# Mutating a minibinder against a bacterial DUF2218 protein

A phenylalanine near the end of a β-strand gave this site its most recognisable feature, an aromatic ring beside backbone groups open to hydrogen bonding. The target was a bacterial DUF2218 domain-containing protein, and the binder was a 91-residue minibinder. All structures and outcomes here were computed rather than measured, with each effect judged by comparing predicted interfaces.

Target sequence: MIVLQIVPRAGTDAYKLLRDKVTHEARTWSWRNKAKTRLQHVQKRAGYIEVGSAEGVVVAQIVPAKESDQFFLAEKFIGRLIAWFADDLATINLQFLDVPRTKKKK

Starting binder: GISEVRAEVALPDEVPSRREAERLVSRVIRAIGRARRRLARAAGARGERPSIGSIPLILVPPNRALVFFYSPDRDEALRLADAVRRELERQ

A model of the two together, with the target as the first chain:
Amino acid sequence: MIVLQIVPRAGTDAYKLLRDKVTHEARTWSWRNKAKTRLQHVQKRAGYIEVGSAEGVVVAQIVPAKESDQFFLAEKFIGRLIAWFADDLATINLQFLDVPRTKKKK
Amino acid sequence: GISEVRAEVALPDEVPSRREAERLVSRVIRAIGRARRRLARAAGARGERPSIGSIPLILVPPNRALVFFYSPDRDEALRLADAVRRELERQ
């Protein structure tokens, strides 16, 4: 599982930057829901990114359709964050977390 | 305690294009994913579960990427860092 924190420079709200950019300008990313908490790539079958905000920091989790889609979503999303907000962000933090591998067959 | 090994991947000093940023991120993330899978297989062969918890990737825009490897065992942290480096070189 891949999770991210998008840490803005002081005085900046990273979620507001992301929300405004996706809502008004982005062509390859859009909101999957009205609450603007589920971000999707134009390749919608890959899954989505769950986003939230805490004190101007975006907290995100990649929710891929299949395991390999997590790399696609992560690379496309982070590449956009760098290209869009290089001067506005202090860091983009990403963690690879272990996920239980046991899949129960019903 | 925890041993830390730090590695840096950087682009040229100027702000990378969107395409260049995507390529850097893709290379690093995929290399980490492949290295984690390789080490998990090796630990399984020893009857162990690797305690790599997480591999933090910290991006300092516009053009720097820092990868950290944490383990209670320094040699294991170094092996993980080397595995990631080798995966990057294969690309």
């Amino acid at each position: 599982m891949i999770v991210l924190q998008i840490v803005p420079r002081a005085g900046t709200d990273a979620y507001k930057l992301l929300r405004d950019k996706v809502t008004h300008e982005a062509r390859t990313w859009s909101w999957r829901n009205k609450a603007k908490t589920r971000l999707q790539h134009v390749q919608k079958r890959a899954g989505y990114i769950e986003v939230g905000s805490a004190e101007g920091v975006v907290v995100a989790q990649i929710v891929p359709a299949k395991e390999s889609d997590q790399f696609f979503l992560a690379e496309k999303f982070i590449g956009r964050l760098i290209a869009w907000f290089a001067d506005d962000l202090a860091t983009i933090n990403l963690q690879f977390l272990d996920v239980p591998r046991t899949k129960k067959k019903k | 305690g925890i041993s830390e090994v730090r590695a840096e991947v950087a682009l040229p000093d100027e702000v990378p294009s969107r395409r260049e940023a995507e390529r850097l991120v893709s290379r690093v993330i995929r290399a980490i994913g492949r290295a984690r899978r390789r080490l998990a297989r090796a630990a399984g062969a020893r009857g162990e579960r690797p305690s790599i918890g997480s591999i933090p990737l910290i991006l300092v825009p516009p053009n720097r990427a820092l990868v950290f490897f944490y383990s209670p065992d320094r040699d294991e942290a170094l092996r993980l860092a080397d595995a990631v480096r080798r995966e990057l070189e294969r690309q």

That phenylalanine was the target's F96. In the starting model, the binder's second strand paired with the same target strand at I92 and L94, while its first helix lay across the target helix bearing F71, E75, I82 and A83. Each design was made from the reference, meaning the best design so far, and compared with it.

## R18I/E22F/V25L/R30E

R18I/E22F/V25L/R30E, all in the binder's first helix, underperformed the start in silico. Originally, binder E22 formed salt bridges with target K76 and R80, and binder R30 with target E75. Binder R18 rested against target R80 and A83, and V25 against target E75 and I78. The mutant could not be placed reliably, so its contacts were unknown. Removing charge pairs and putting a glutamate near E75 were plausible costs, but no single mutation could be blamed.

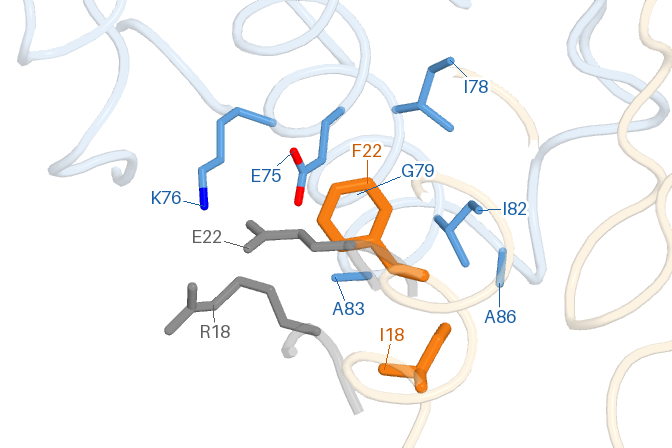
E22F and R18I near target residues including K76, G79, I82 and A83, with old side chains in gray, new ones in orange and the target's residues in blue. These views use one predicted model apiece and draw its polar contacts as dashes; only those that persist from model to model count as bonds in the text.

## R37E

R37E left predicted binding about the same. This position in the binder's first helix only grazed target F71 with either charge. Binder E22 lost its salt bridge to target R80, and binder I29 its contact with target A74, at no evident net cost. The start remained the reference.

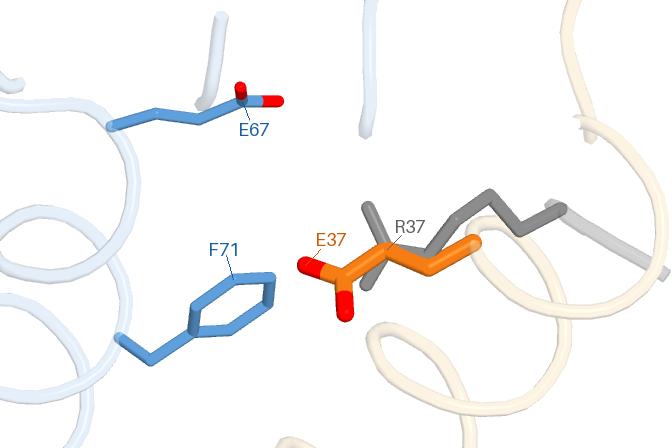
R37E with target E67 and F71.

## A21F

With A21F, predicted binding was far stronger. Both side chains reached from the binder's first helix to target I82, but the ring presumably covered much more of that hydrophobic residue than a methyl group could. Nearby, binder R18 left the like charge of target R80, settled against I82 and A86, and hydrogen bonded to the backbone of A83. That rearrangement may have contributed, although binder E22 lost its salt bridge to target K76. A21F was carried forward in the new reference.

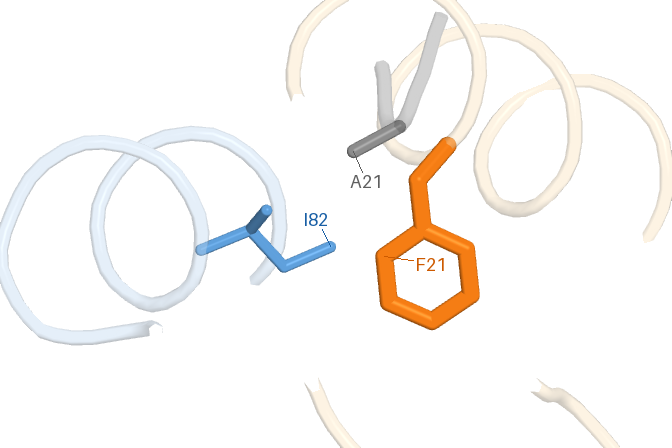
A21F beside target I82, with the old binder laid onto the new pose.

## R18M

R18M was expected to hurt badly. Methionine at this first-helix position kept contact with target I82 and A86, but lost the arginine's packing and hydrogen bond at A83 and its salt bridge with D87. Binder P61 also slipped off target I92. The likely lesson was that arginine did two jobs, its aliphatic stem covering nonpolar surface and its charged tip satisfying polar groups, while methionine could do only the first.

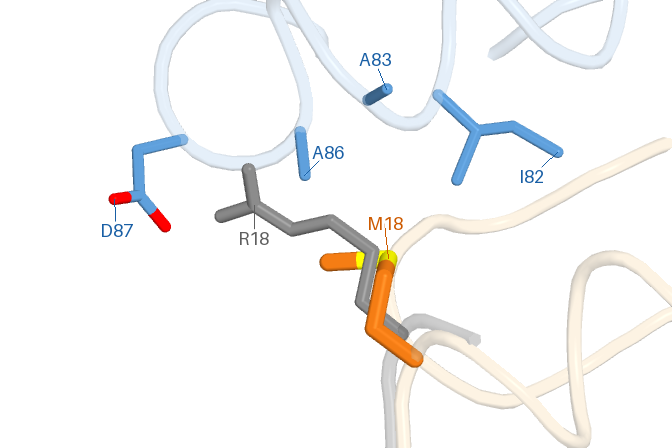
R18M with target I82, A83, A86 and D87.

## F68L

F68L performed on a par with the reference in silico and was not kept. Neither residue, on the binder's third strand, made a lasting contact with the target, so the interface had little reason to respond.

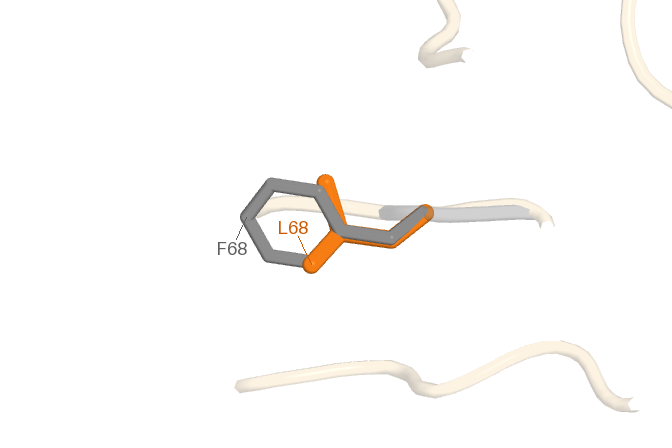
F68L, with no target residue close enough to be drawn.

## I55P

Predicted binding became far weaker with I55P. On the binder's second strand, isoleucine had both packed against target F96 and shared a backbone hydrogen bond with it. Proline only brushed target L94, Q95 and F96. It has no amide hydrogen to donate and fits poorly into a paired strand, which probably explained the loss. Binder R18 also lost its contacts with target A86 and D87, and new packing elsewhere did not compensate.

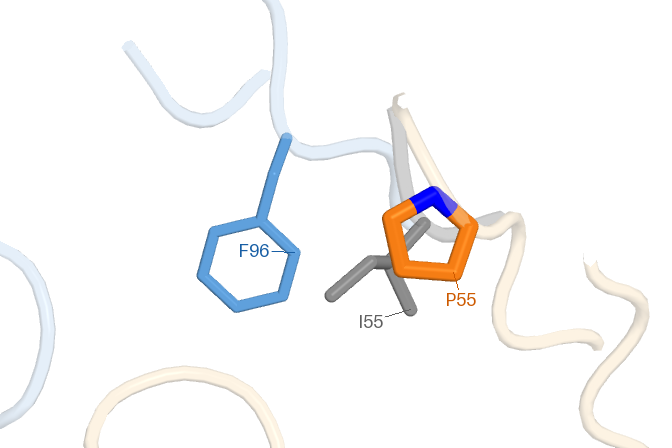
I55P beside target F96.

## S26Y/R30L/R49D/I52E

S26Y/R30L/R49D/I52E underperformed in silico by a wide margin. In the binder's first helix, S26 had hydrogen bonded to target E75 and R30 had formed a salt bridge with it. Y26 merely lay against that glutamate, and L30 turned to target F71. In the binder's loop, D49 removed a like-charge approach to target R101 but scarcely reached K104, and E52 found no stable partner.

Leaving the E75 carboxylate without these polar partners seemed a likely cost. However, binder R18 also lost its polar bonds to target A83 and D87, and the individual mutations could not be separated.

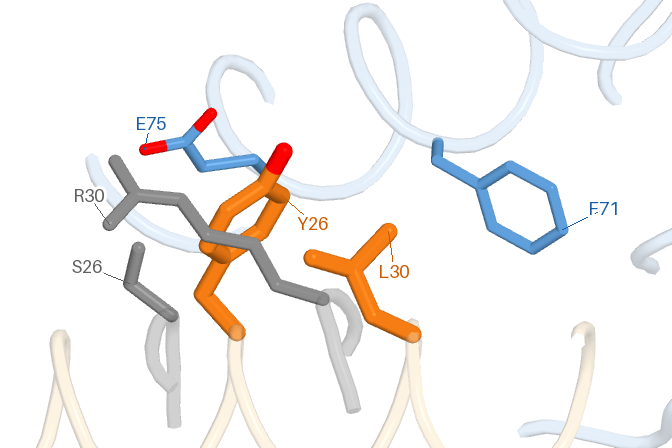
S26Y and R30L with target F71 and E75.

## P56R

P56R outperformed the reference in silico. Direct contacts did not explain this, since both residues, on the binder's second strand, only skimmed target L94 and Q95. Removing proline may have let the strand and the preceding loop adjust. Around target D98, binder I52 and S54 gained hydrogen bonds, while G53 lost its backbone pairing and R36 its salt bridge. P56R joined A21F in the reference.

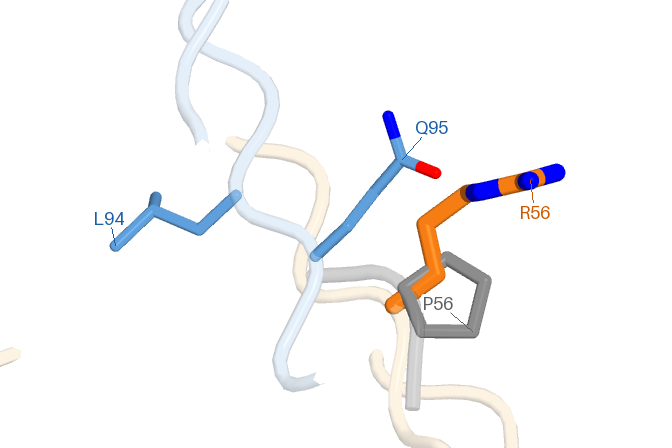
P56R with target L94 and Q95.

## L59Y

L59Y weakened predicted binding. This second-strand position kept its backbone hydrogen bond and packing with target I92, but tyrosine leaned on target I82 where leucine had touched L94. Binder V25 and I29 changed partners too, with V25 moving from target I82 to I78. The larger, more polar ring probably fitted less well where the helices and strands met, forcing its neighbours to repack.

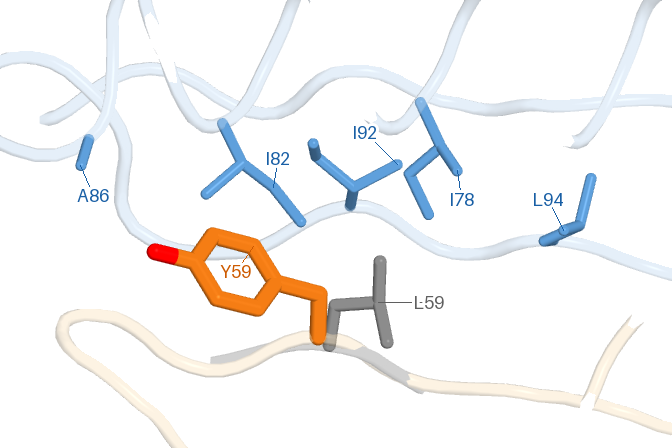
L59Y among target I78, I82, A86, I92 and L94.

## F21M/I32L/R36N/P61V

For F21M/I32L/R36N/P61V, predicted binding was much weaker. In the binder's first helix, M21 still met target I82, while position 32 shifted from target F96 to F71. N36 touched both rings but lacked the arginine's hydrogen bond to the backbone of target L97. In the loop after the second strand, V61 added packing from target L89 through I92 and a backbone hydrogen bond with A90.

The extra contacts evidently did not make a better design. Losing the ring at binder position 21 was a reasonable suspect, given A21F, but this design did not isolate it.

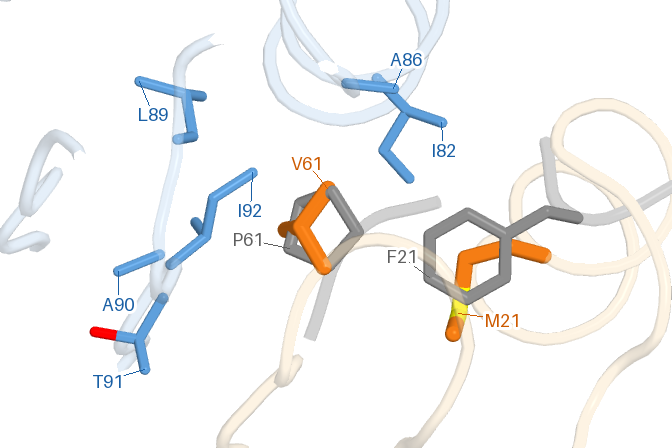
P61V and F21M with target I82, A86 and L89 through I92.

## P61A

P61A was expected to hurt. Proline in this binder loop had rested on target A86, and alanine traded that contact for a backbone hydrogen bond with target A90. Valine had made the same bond, also in a design that underperformed. Proline's shape or rigidity may have been worth more here than extending the strand pairing.

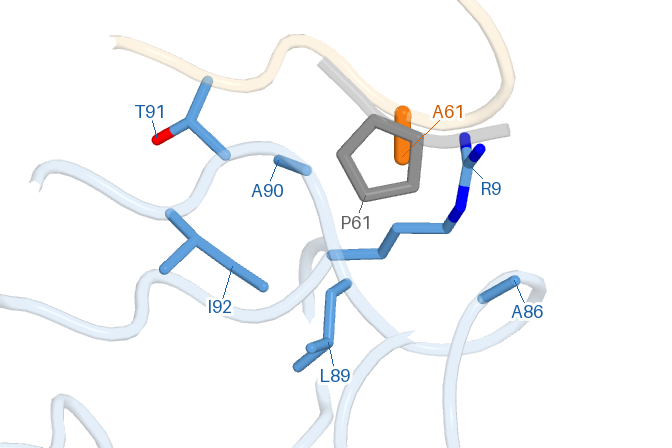
P61A with target residues including A86, L89, A90 and I92.

## L57I

L57I underperformed in silico. Both isomers, on the binder's second strand, made a backbone hydrogen bond with target L94 and nestled against L94 and F96. The only contact lost was the hydrogen bond from binder R36 to the backbone of target L97. The local contacts offered no clear explanation, though branching closer to the backbone may have made the fit less snug.

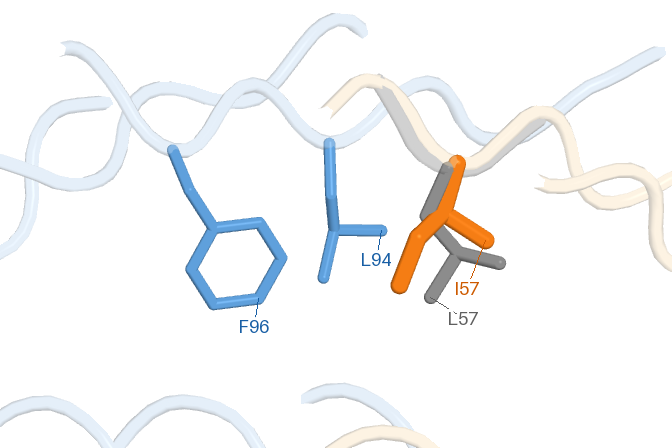
L57I with target L94 and F96.

## V60T

V60T made no appreciable difference to predicted binding and was not retained. Valine on the binder's second strand lay at the fringe of target A90 and T91, and threonine at the fringe of A90 alone. Such slight contact probably made a polar residue of similar shape easy to tolerate.

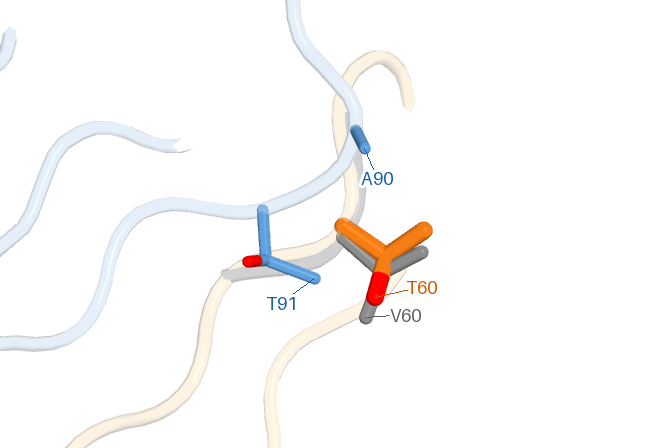
V60T with target A90 and T91.

## I52P

I52P roughly matched the reference in silico. The binder loop lost the hydrogen bond from this residue's backbone to target D98, and proline only glanced off target R101. Binder G53 and S54 lost their bonds to D98 too, while binder R36 gained contacts with target E67, D98 and P100. These changes may have cancelled out, and the reference stayed as it was.

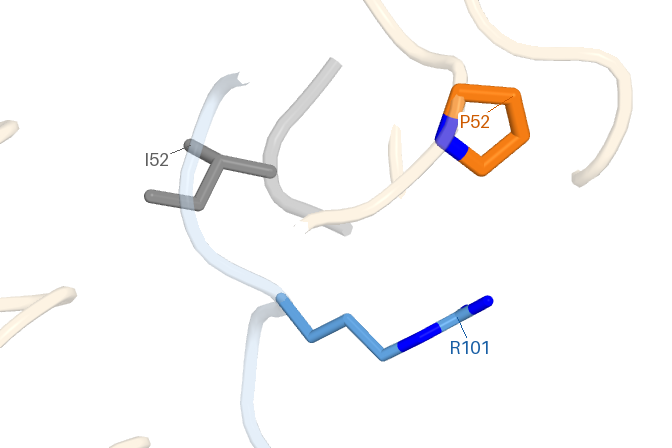
I52P near target R101, with the old binder laid onto the new pose.

## E76Q

E76Q was expected neither to help nor to hurt. Glutamate in the binder's second helix had formed a salt bridge with target R101 while sitting near the like charge of target D98. Glutamine made no persistent contact, so an attraction and a repulsion apparently disappeared together. The mutation was not kept.

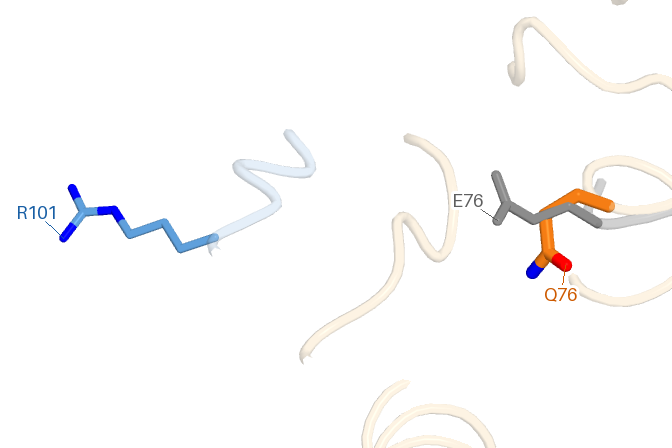
E76Q with target R101.

## S51H

With S51H, predicted binding held steady. Serine in the binder loop had hydrogen bonded to target D98, whereas histidine hardly reached it. That bond seemed dispensable, perhaps because water competes well for polar groups at the rim of an interface. The reference kept serine.

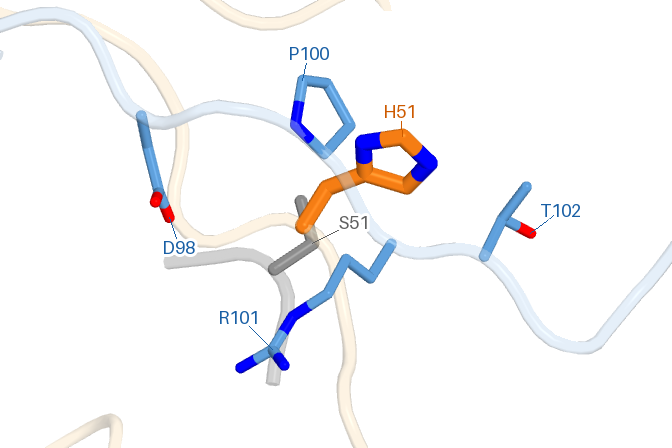
S51H with target D98, P100, R101 and T102.

## F21K

F21K made predicted binding far weaker. Lysine still reached from the binder's first helix to target I82, but it offered a thin, flexible chain with a charged tip in place of a broad nonpolar ring. Binder R18 lost contact with target A86, and binder L59 with target L94. Alanine, methionine and lysine had all touched I82, so how fully the side chain covered it probably mattered more than contact alone. The reference kept F21.

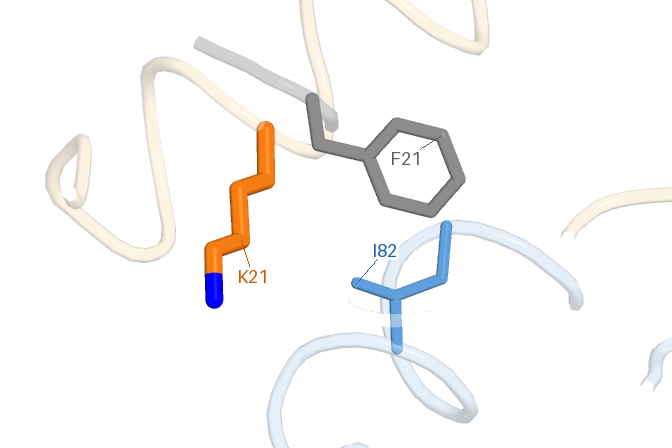
F21K beside target I82.

## V15N/G44A/I52P/G53S

V15N/G44A/I52P/G53S strengthened predicted binding. Binder positions 15, in a loop, and 44, in the first helix, had no sustained target contact before or after. P52 gave up a backbone hydrogen bond to target D98. Its loop neighbour S53 kept the bond glycine had made to D98, and added backbone pairing and a side-chain hydrogen bond. Binder R36 regained its salt bridge with D98, while binder S54 and I58 gained packing against target L97 and T91, respectively.

G53S offered the most direct explanation, especially as I52P alone had been neutral, but it was never tested separately. All four mutations were carried forward.

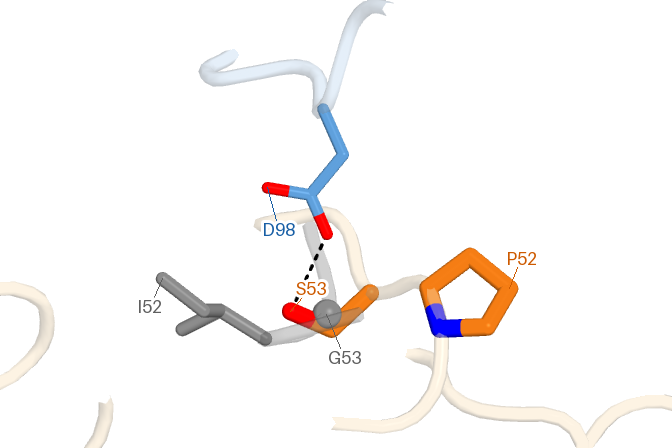
G53S and I52P with target D98.

## The final design

The best design carried V15N/A21F/G44A/I52P/G53S/P56R. It far outperformed the start in silico, and its interface was predicted with confidence.

Final binder: GISEVRAEVALPDENPSRREFERLVSRVIRAIGRARRRLARAAAARGERPSPSSIRLILVPPNRALVFFYSPDRDEALRLADAVRRELERQ

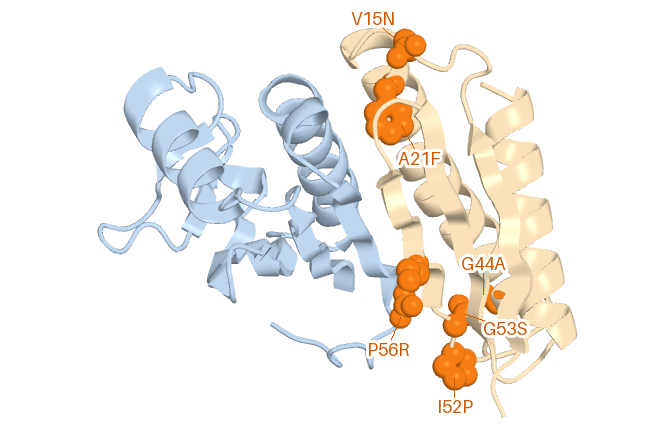
The whole final complex, with the target in pale blue, the binder in pale orange and the side chains that differ from the start as orange spheres.

## What this target wanted from a binder

Along the binder's first helix, the predictions favored a large nonpolar ring at position 21 over target I82, and arginine at 18 to reach target A83 and D87. They also appeared to favor polar partners for target E75, supplied by binder S26 and R30, although those were changed only in combinations.

Along the second strand, they favored unbroken backbone pairing with target I92, L94 and F96, backed by the aliphatic side chains of binder I55, L57 and L59. Proline was preferred at binder position 61, just past the strand, and serine at 53 probably helped by engaging target D98.

The predictions argued against proline at binder positions 55 or 56, isoleucine at 57, tyrosine at 59, a small or charged residue at 21, and a purely nonpolar one at 18. Binder positions 37, 51, 52, 60, 68 and 76 tolerated the single mutations tried.